Researcher: The target is a type II toxin-antitoxin system VapC family toxin from Cyanophyceae.

Target sequence: MNVYVVDTHALAWFIGEDSRLSLQAEKILKGGELGTTQVLVPTLVLAEITHLVQKKRINVGIETVIERIDQSNGFTIIAFDFPILKAMLELPDCWDIHDRIIAATSLYYQAVLITRDNILRSYKNLNTIWD

Starting nanobody, numbered sequentially: DVQLVESGGGLVQPGGSLRLSCAASGRTFRRLAMGWFRQAPGKEREFVVAIDITGKTYDAVSLEGRFTISRDNAKNTVYLQINSLRPEDTAVYYCASSSKLKPKNYSKESEYDYWGQGTLVTVSS

A model of the two together, with the target as the first chain:
């Protein structure tokens, strides 16, 4: 059974019903709400979502988003802790720090990262999915 | 597939303590919810404790907190600390794993995909 990690844009587009979300990513994330797929949500992703809400990029309050995720059986909120930091240090230090943390979370849990980012999708040691 | 191997069972006196270990194969341990069950002679196997991937624990209320589960993801190992041992704690203790990140009911055997062979704990007297 695959476990997925969602990046910030994929989750934001899912919540906002944005057409930039791929059909495959949408299926996986809908499964997270229904409990048919298993999706890890990094706390960093939720923190970035608060920033997007503040800039009115998402038209839903952050408290509603967090409750929706927390009450879903297919979503699990995962903290950025020291073991994930250690995994992050093995990734290219030229990457955006947020991308390093999200990718490290995926590697630590041997998960498939839901991301459209071409840099992450081209990295040989990282399993990714978009389309 | 996950392979689980329990150890640390043995003969102990009432009021004593014992620490059981469960070594798991593979790197998928970090994604596993882990549980301990036990089976006393002539009885059905019963739930003891479980721990999820976030470290949250789930206890059988009837055991009065005498059983503490912990995990060490670096060593692919889950532990069961048993305190204030009583003769009725005599049982074979089984380690189990679930590939579900959030099992609906941690006390149900059907939530667990892989099981160890068990380790015998005997409380004398």
């Amino acid at each position: 059974m695959n476990v997925y990690v969602v990046d910030t844009h994929a989750l934001a587009w899912f919540i906002g019903e944005d057409s930039r979300l791929s059909l495959q990513a949408e299926k996986i994330l809908k499964g997270g709400e229904l409990g048919t797929t298993q999706v890890l949500v990094p706390t960093l992703v939720l923190a970035e979502i608060t920033h997007l809400v503040q800039k009115k990029r998402i038209n839903v309050g952050i408290e509603t988003v967090i409750e929706r995720i927390d009450q879903s059986n297919g979503f699990t909120i995962i903290a950025f802790d020291f073991p994930i930091l250690k995994a992050m240090l093995e990734l290219p230090d030229c990457w955006d720090i947020h991308d390093r943390i999200i990718a490290a979370t995926s590697l630590y849990y041997q998960a498939v990262l839901i991301t459209r980012d071409n840099i992450l999708r081209s990295y040989k040691n990282l399993n990714t999915i978009w389309d | 597939d996950v392979q689980l191997v329990e150890s640390g069972g043995g003969l102990v006196q009432p009021g004593g303590s014992l620490r059981l270990s469960c070594a798991a194969s593979g790197r998928t341990f970090r994604r596993l919810a882990m549980g301990w069950f036990r089976q006393a002679p002539g009885k059905e196997r019963e739930f003891v404790v479980a721990i999820d991937i976030t470290g949250k624990t789930y206890d059988a209320v009837s055991l009065e907190g005498r059983f503490t589960i912990s995990r060490d993801n670096a060593k692919n190992t889950v532990y069961l600390q048993i305190n204030s041992l009583r003769p009725e704690d005599t049982a074979v203790y089984y380690c189990a794993s679930s590939s579900k990140l959030k099992p609906k009911n941690y006390s149900k055997e059907s939530e667990y995909d892989y099981w160890g062979q068990g380790t015998l704990v005997t409380v004398s007297s």

Modeller: All structures and outcomes here are computed, and none has been confirmed by experiment.

Researcher: Is L101S, in the nanobody's CDR3, a gain-of-affinity mutation?

Modeller: No, predicted affinity falls, so the starting design remains the reference. Leu101 packs against the target's Val3, Gln38 and Leu40, and its backbone hydrogen-bonds to Gln38. Serine keeps a bond to Gln38 but loses the packing, which probably explains the drop. The binder's Arg30 also loses contact with target Tyr109.

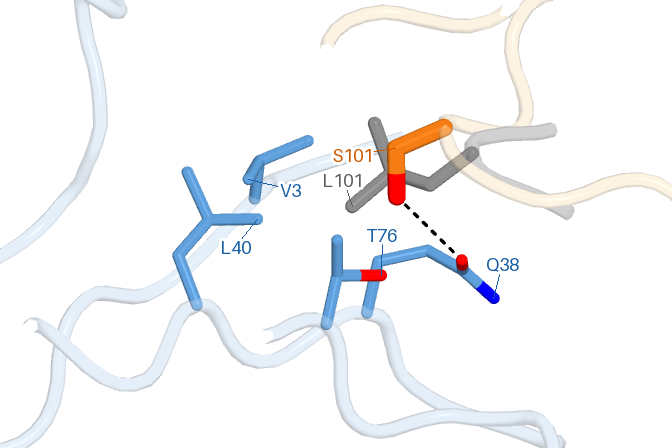
L101S beside target Val3, Gln38 and Leu40, with the old side chain gray, the new one orange and target residues blue. These views use one predicted model apiece and draw its polar contacts as dashes; some don't hold up in repeat predictions, and the text doesn't count them.

Researcher: How is binding affected by R31D, in CDR1?

Modeller: Very negatively, in the prediction. Arg31 lies against the target's Val3 and Tyr109 and hydrogen-bonds to the backbone of its Gln110. Aspartate is short, oppositely charged and unable to donate a side-chain hydrogen bond, any of which could matter. The mutant cannot be placed reliably, so its contacts are unknown.

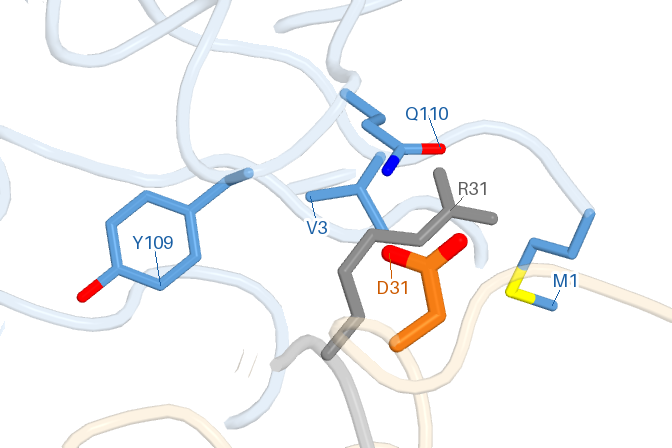
R31D near target Val3, Tyr109 and Gln110.

Researcher: True or false: relative to the reference, R27Y would favor binding.

Modeller: False; predicted binding is about the same. Arg27, in CDR1, rests against target Gln110, whereas tyrosine makes no consistent contact. That packing appears dispensable.

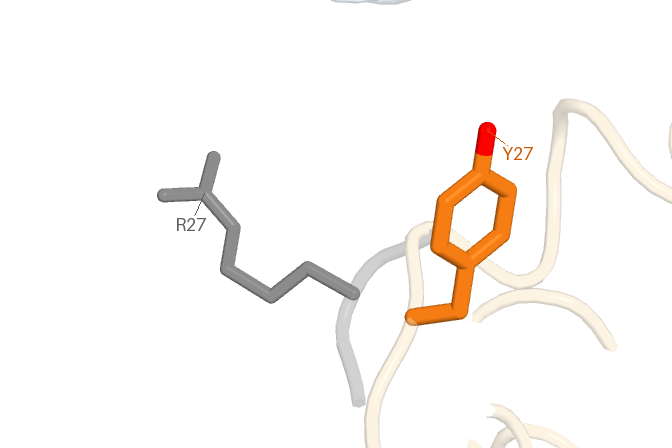
R27Y, with the old binder superimposed on the new pose and no target residue close enough to draw.

Researcher: What's the binding verdict on L101R?

Modeller: Unfavorable: much weaker predicted binding, with no trustworthy pose. A long, charged side chain may be hard to accommodate where leucine meets the target's nonpolar Val3 and Leu40.

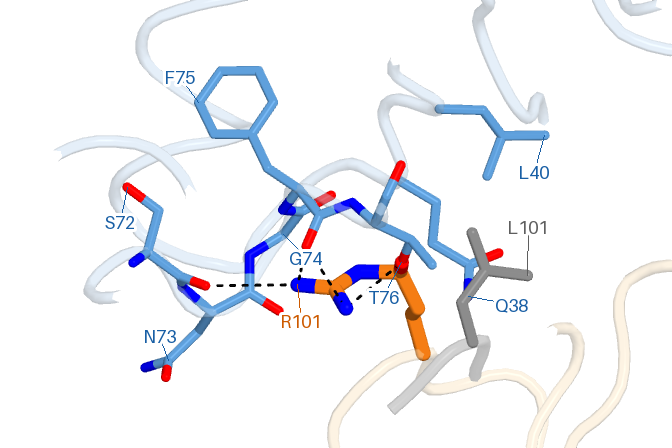
L101R with target residues including Gln38, Leu40 and Thr76.

Researcher: Would R31N disrupt binding?

Modeller: Yes, it is predicted to, though less severely than aspartate. The pose is again uncertain. Asparagine is neutral and can donate hydrogen bonds, but probably lacks arginine's reach across target Val3 and Tyr109 to Gln110.

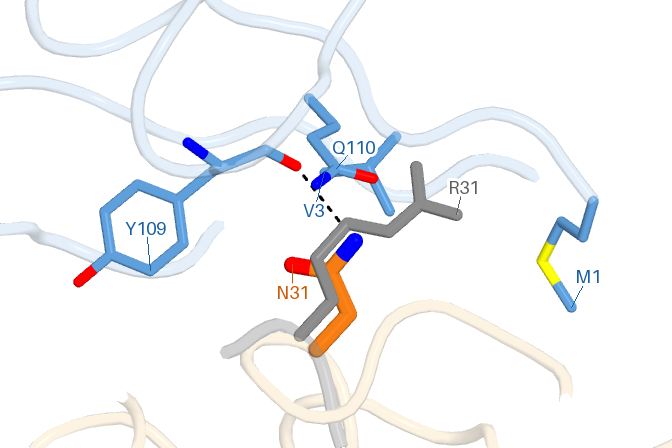
R31N near target Val3, Tyr109 and Gln110.

Researcher: Does R27H bring a gain in affinity?

Modeller: No, computed affinity is essentially unchanged. Histidine only grazes target Gln110, where arginine packs against it. As with tyrosine, this suggests that position 27 contributes little.

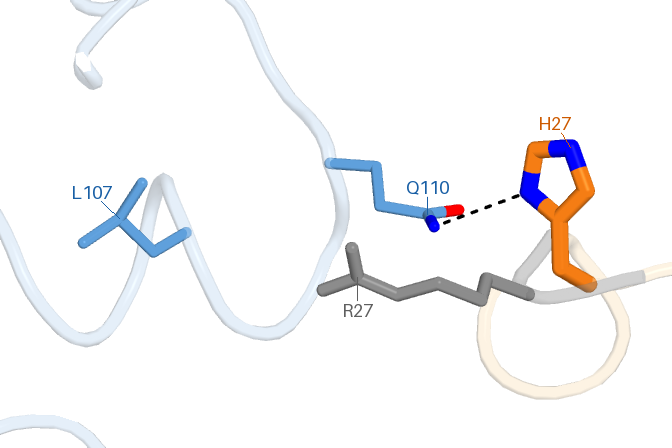
R27H beside target Leu107 and Gln110.

Researcher: How do R27Y, T28Y and L101Q together affect binding?

Modeller: Predicted binding is far worse. The mutant replaces Arg27 and Thr28, which sits in CDR1 just brushing target Gln110, and puts a polar amide in place of Leu101. No dependable pose emerges. R27Y is tolerated alone, so suspicion falls on the other mutations or the combination.

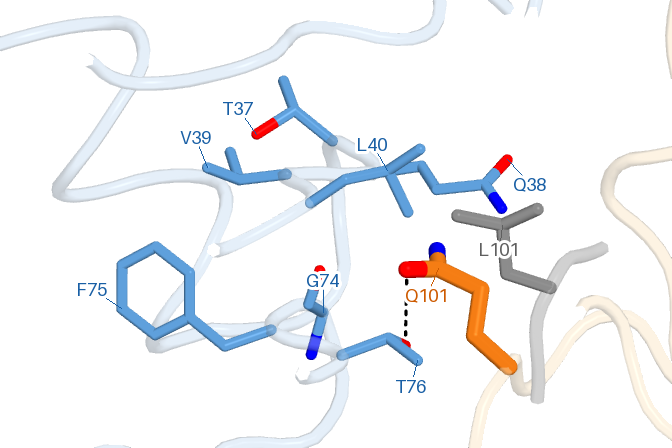
L101Q with target residues including Gln38, Leu40 and Thr76.

Researcher: True or false: R27T, R31I and K102N together would favor binding.

Modeller: False; they are predicted to disfavor it strongly, and the pose is unresolved. In the reference, Lys102 of CDR3 hydrogen-bonds to the backbone of target Ser72 and Phe75 and packs against target Asn73. Asparagine may be too short for that, while isoleucine cannot supply a side-chain hydrogen bond at 31. With Arg27 also changed, the blame cannot be divided.

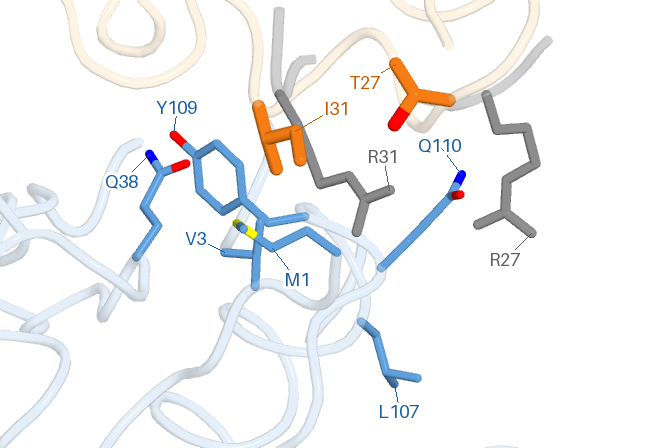
R31I and R27T with target residues including Val3, Tyr109 and Gln110.

Researcher: What's the verdict on L101A?

Modeller: Unfavorable: weaker modelled binding. Alanine keeps the backbone bond to target Gln38 and touches target Thr76, but gives up leucine's packing on Val3, Gln38 and Leu40. The binder's Ser99 also loses its backbone bond to Gln38. As with serine, a small side chain seems to leave this patch poorly covered.

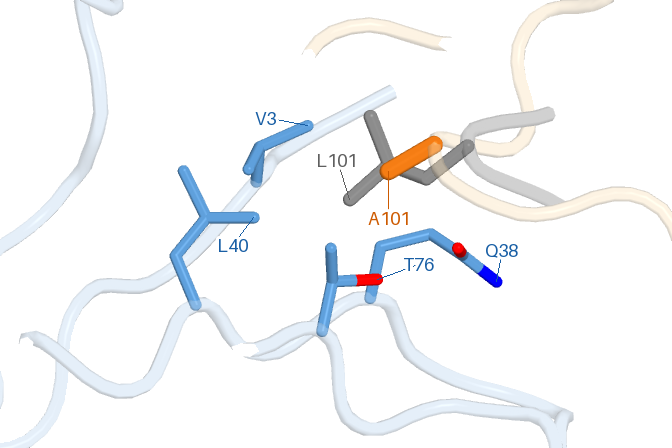
L101A beside target Val3, Gln38, Leu40 and Thr76.

Researcher: Would R31Y disrupt binding?

Modeller: Yes, severely in the prediction, and no convincing pose is found. Tyrosine is large and can donate a hydrogen bond, so size and a donor seem insufficient. Arginine's flexibility or positive charge may be what suits the site by target Tyr109 and Gln110.

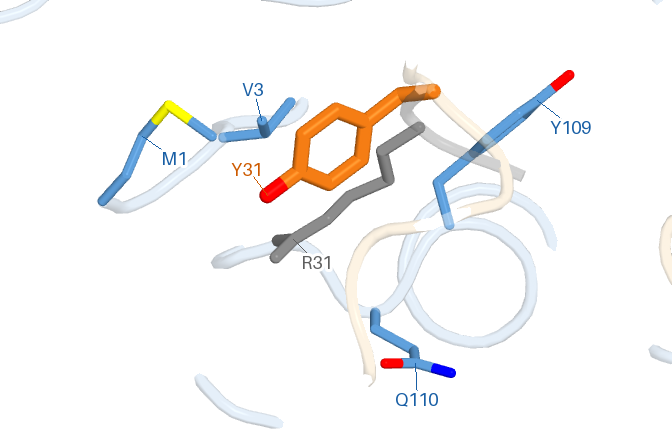
R31Y near target Val3, Tyr109 and Gln110.

Researcher: Do R30M, I53P and K102H together raise affinity?

Modeller: No, predicted affinity drops sharply, leaving the pose in doubt. Arg30, in CDR1, packs against target Tyr108 and Tyr109 and hydrogen-bonds to the Tyr108 backbone. Ile53, in CDR2, makes a hydrophobic contact with target Ile78. Methionine lacks arginine's donors, proline constrains the backbone, and histidine is shorter than Lys102. Any of these could contribute.

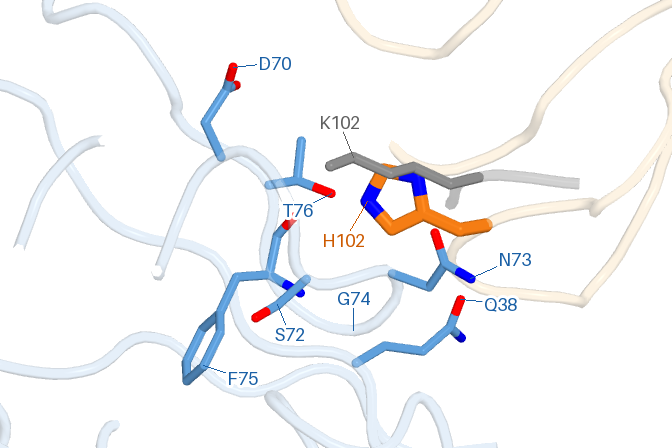
K102H near target Ser72, Asn73 and Phe75, with the mutant superimposed on the earlier design's pose.

Researcher: How is binding affected by K100N, in CDR3?

Modeller: It isn't, really, in the prediction. Lysine and asparagine both only skim target Gln38, so the charge seems unimportant here. The binder's Arg27 gains a backbone hydrogen bond to target Gln110, without evident benefit. The reference is still the starting design.

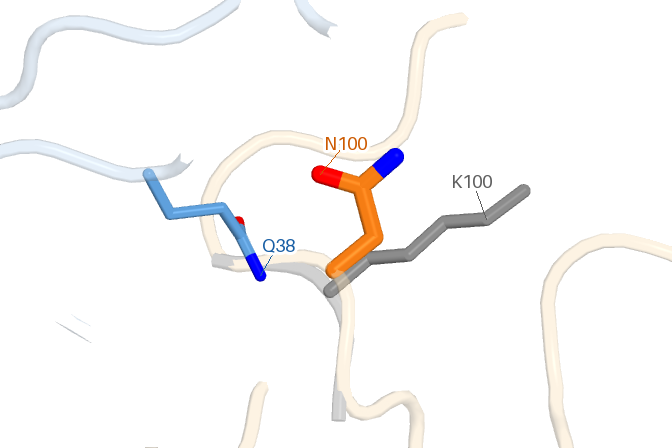
K100N beside target Gln38.

Researcher: True or false: T28G, R31Y and T54D together would favor binding.

Modeller: False; expected binding is far weaker, with no reliable placement. Glycine removes the lightly engaged Thr28 side chain, and aspartate puts a charge in CDR2 where Thr54 grazes target Thr76, Ile77 and Ile78. R31Y alone causes a large loss, so this says little about the other two.

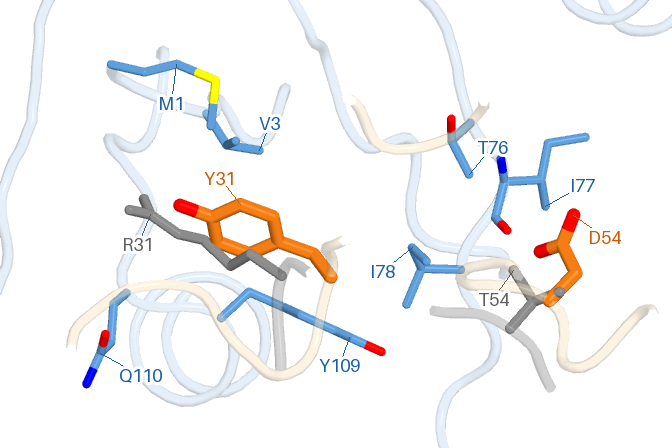
R31Y and T54D with target residues including Val3, Thr76, Ile78 and Tyr109.

Researcher: What's the verdict on R30S?

Modeller: Unfavorable: much weaker predicted binding and an uncertain pose. Arginine can lie along aromatic rings while donating hydrogen bonds. Serine is probably too short to cover target Tyr108 and Tyr109 or reach the Tyr108 backbone.

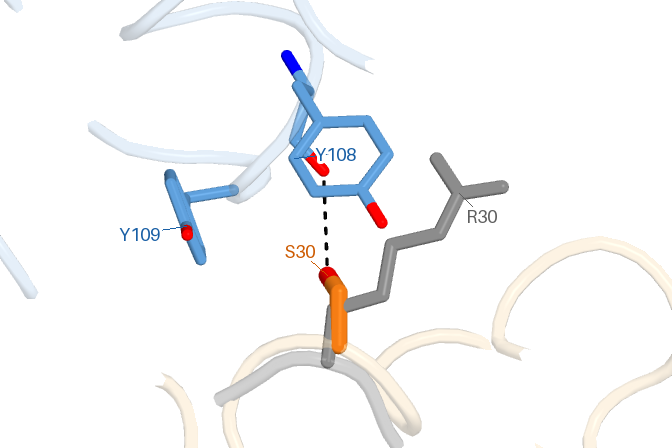
R30S beside target Tyr108 and Tyr109.

Researcher: Would T54S, S99R and L101N together disrupt binding?

Modeller: No, they enhance predicted binding, and this mutant becomes the reference. Ser54 grazes target Thr76, Ile77 and Ile78 as threonine does. Arg99, in CDR3, keeps serine's backbone bond to target Gln38. Asn101 retains both the backbone bond and the packing with Gln38, but no longer packs on Val3 or Leu40. The binder's framework Asn73 loses its hydrogen bond to target Tyr108.

These contacts don't explain the gain, and no single mutation can be credited. Leucine's hydrophobic packing is evidently not essential in this combination.

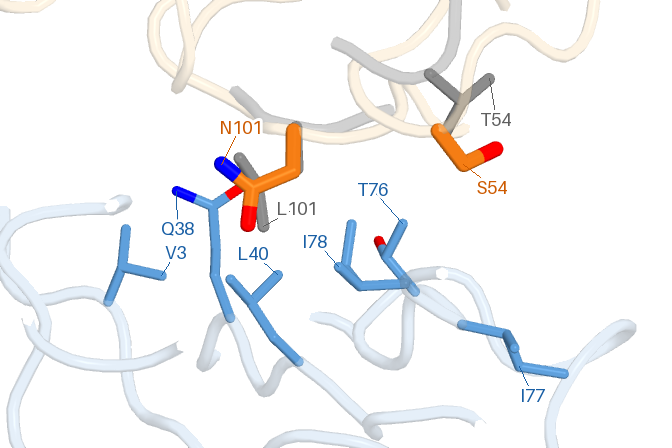
L101N and T54S with target residues including Gln38, Leu40, Thr76 and Ile78.

Researcher: Is Y58K, added to that reference, a gain-of-affinity mutation?

Modeller: Yes, predicted affinity improves, and the mutation is kept. Neither tyrosine nor lysine at this CDR2 position contacts the target consistently. An indirect effect through loop shape or overall charge is possible, but the contacts offer no explanation.

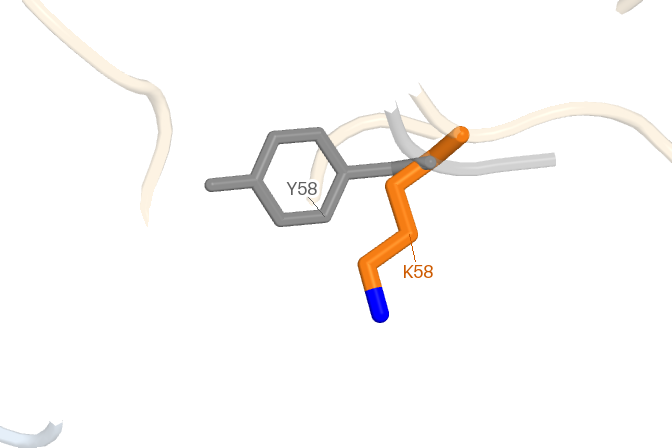
Y58K, with no target residue close enough to draw.

Researcher: Which design is best overall?

Modeller: The one carrying T54S, Y58K, S99R and L101N, which is predicted to bind far better than the start and has a confidently modelled interface.

Final sequence: DVQLVESGGGLVQPGGSLRLSCAASGRTFRRLAMGWFRQAPGKEREFVVAIDISGKTKDAVSLEGRFTISRDNAKNTVYLQINSLRPEDTAVYYCASSRKNKPKNYSKESEYDYWGQGTLVTVSS

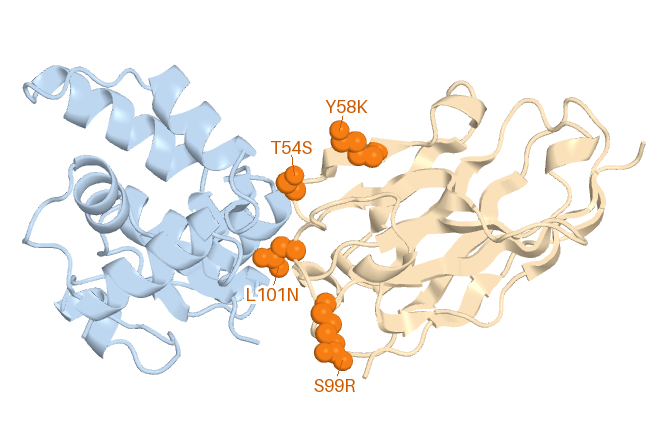
The whole final complex, with the target pale blue, the binder pale orange and side chains that differ from the start as orange spheres.

Researcher: What does this target want from a binder?

Modeller: The predictions favor arginine at binder positions 30 and 31, where long side chains cover target Tyr108, Tyr109 and Val3 and hydrogen-bond to the backbone of Tyr108 and Gln110. Every mutant that replaces either one fares worse.

They also favor keeping a hydrophobic residue at 53 and a long hydrogen-bond donor at 102, though neither position is changed alone. In the final design, Ile53 packs against target Leu40, Thr76, Ile78 and Tyr109, while Lys102 bonds to the backbone of target Ser72 and Phe75. Lys102 and Lys104 both rest against target Asn73, and the binder's own Asn73 again bonds to target Tyr108.

At 101, the better designs combine a backbone bond to target Gln38 with packing against it, using leucine, or asparagine alongside Ser54 and Arg99. Lysine is preferred to tyrosine at 58 in that setting, and positions 27 and 100 tolerate the single mutations tried. The predictions argue against shortening Arg30, putting aspartate, asparagine or tyrosine at 31, and swapping Leu101 alone for serine, alanine or arginine.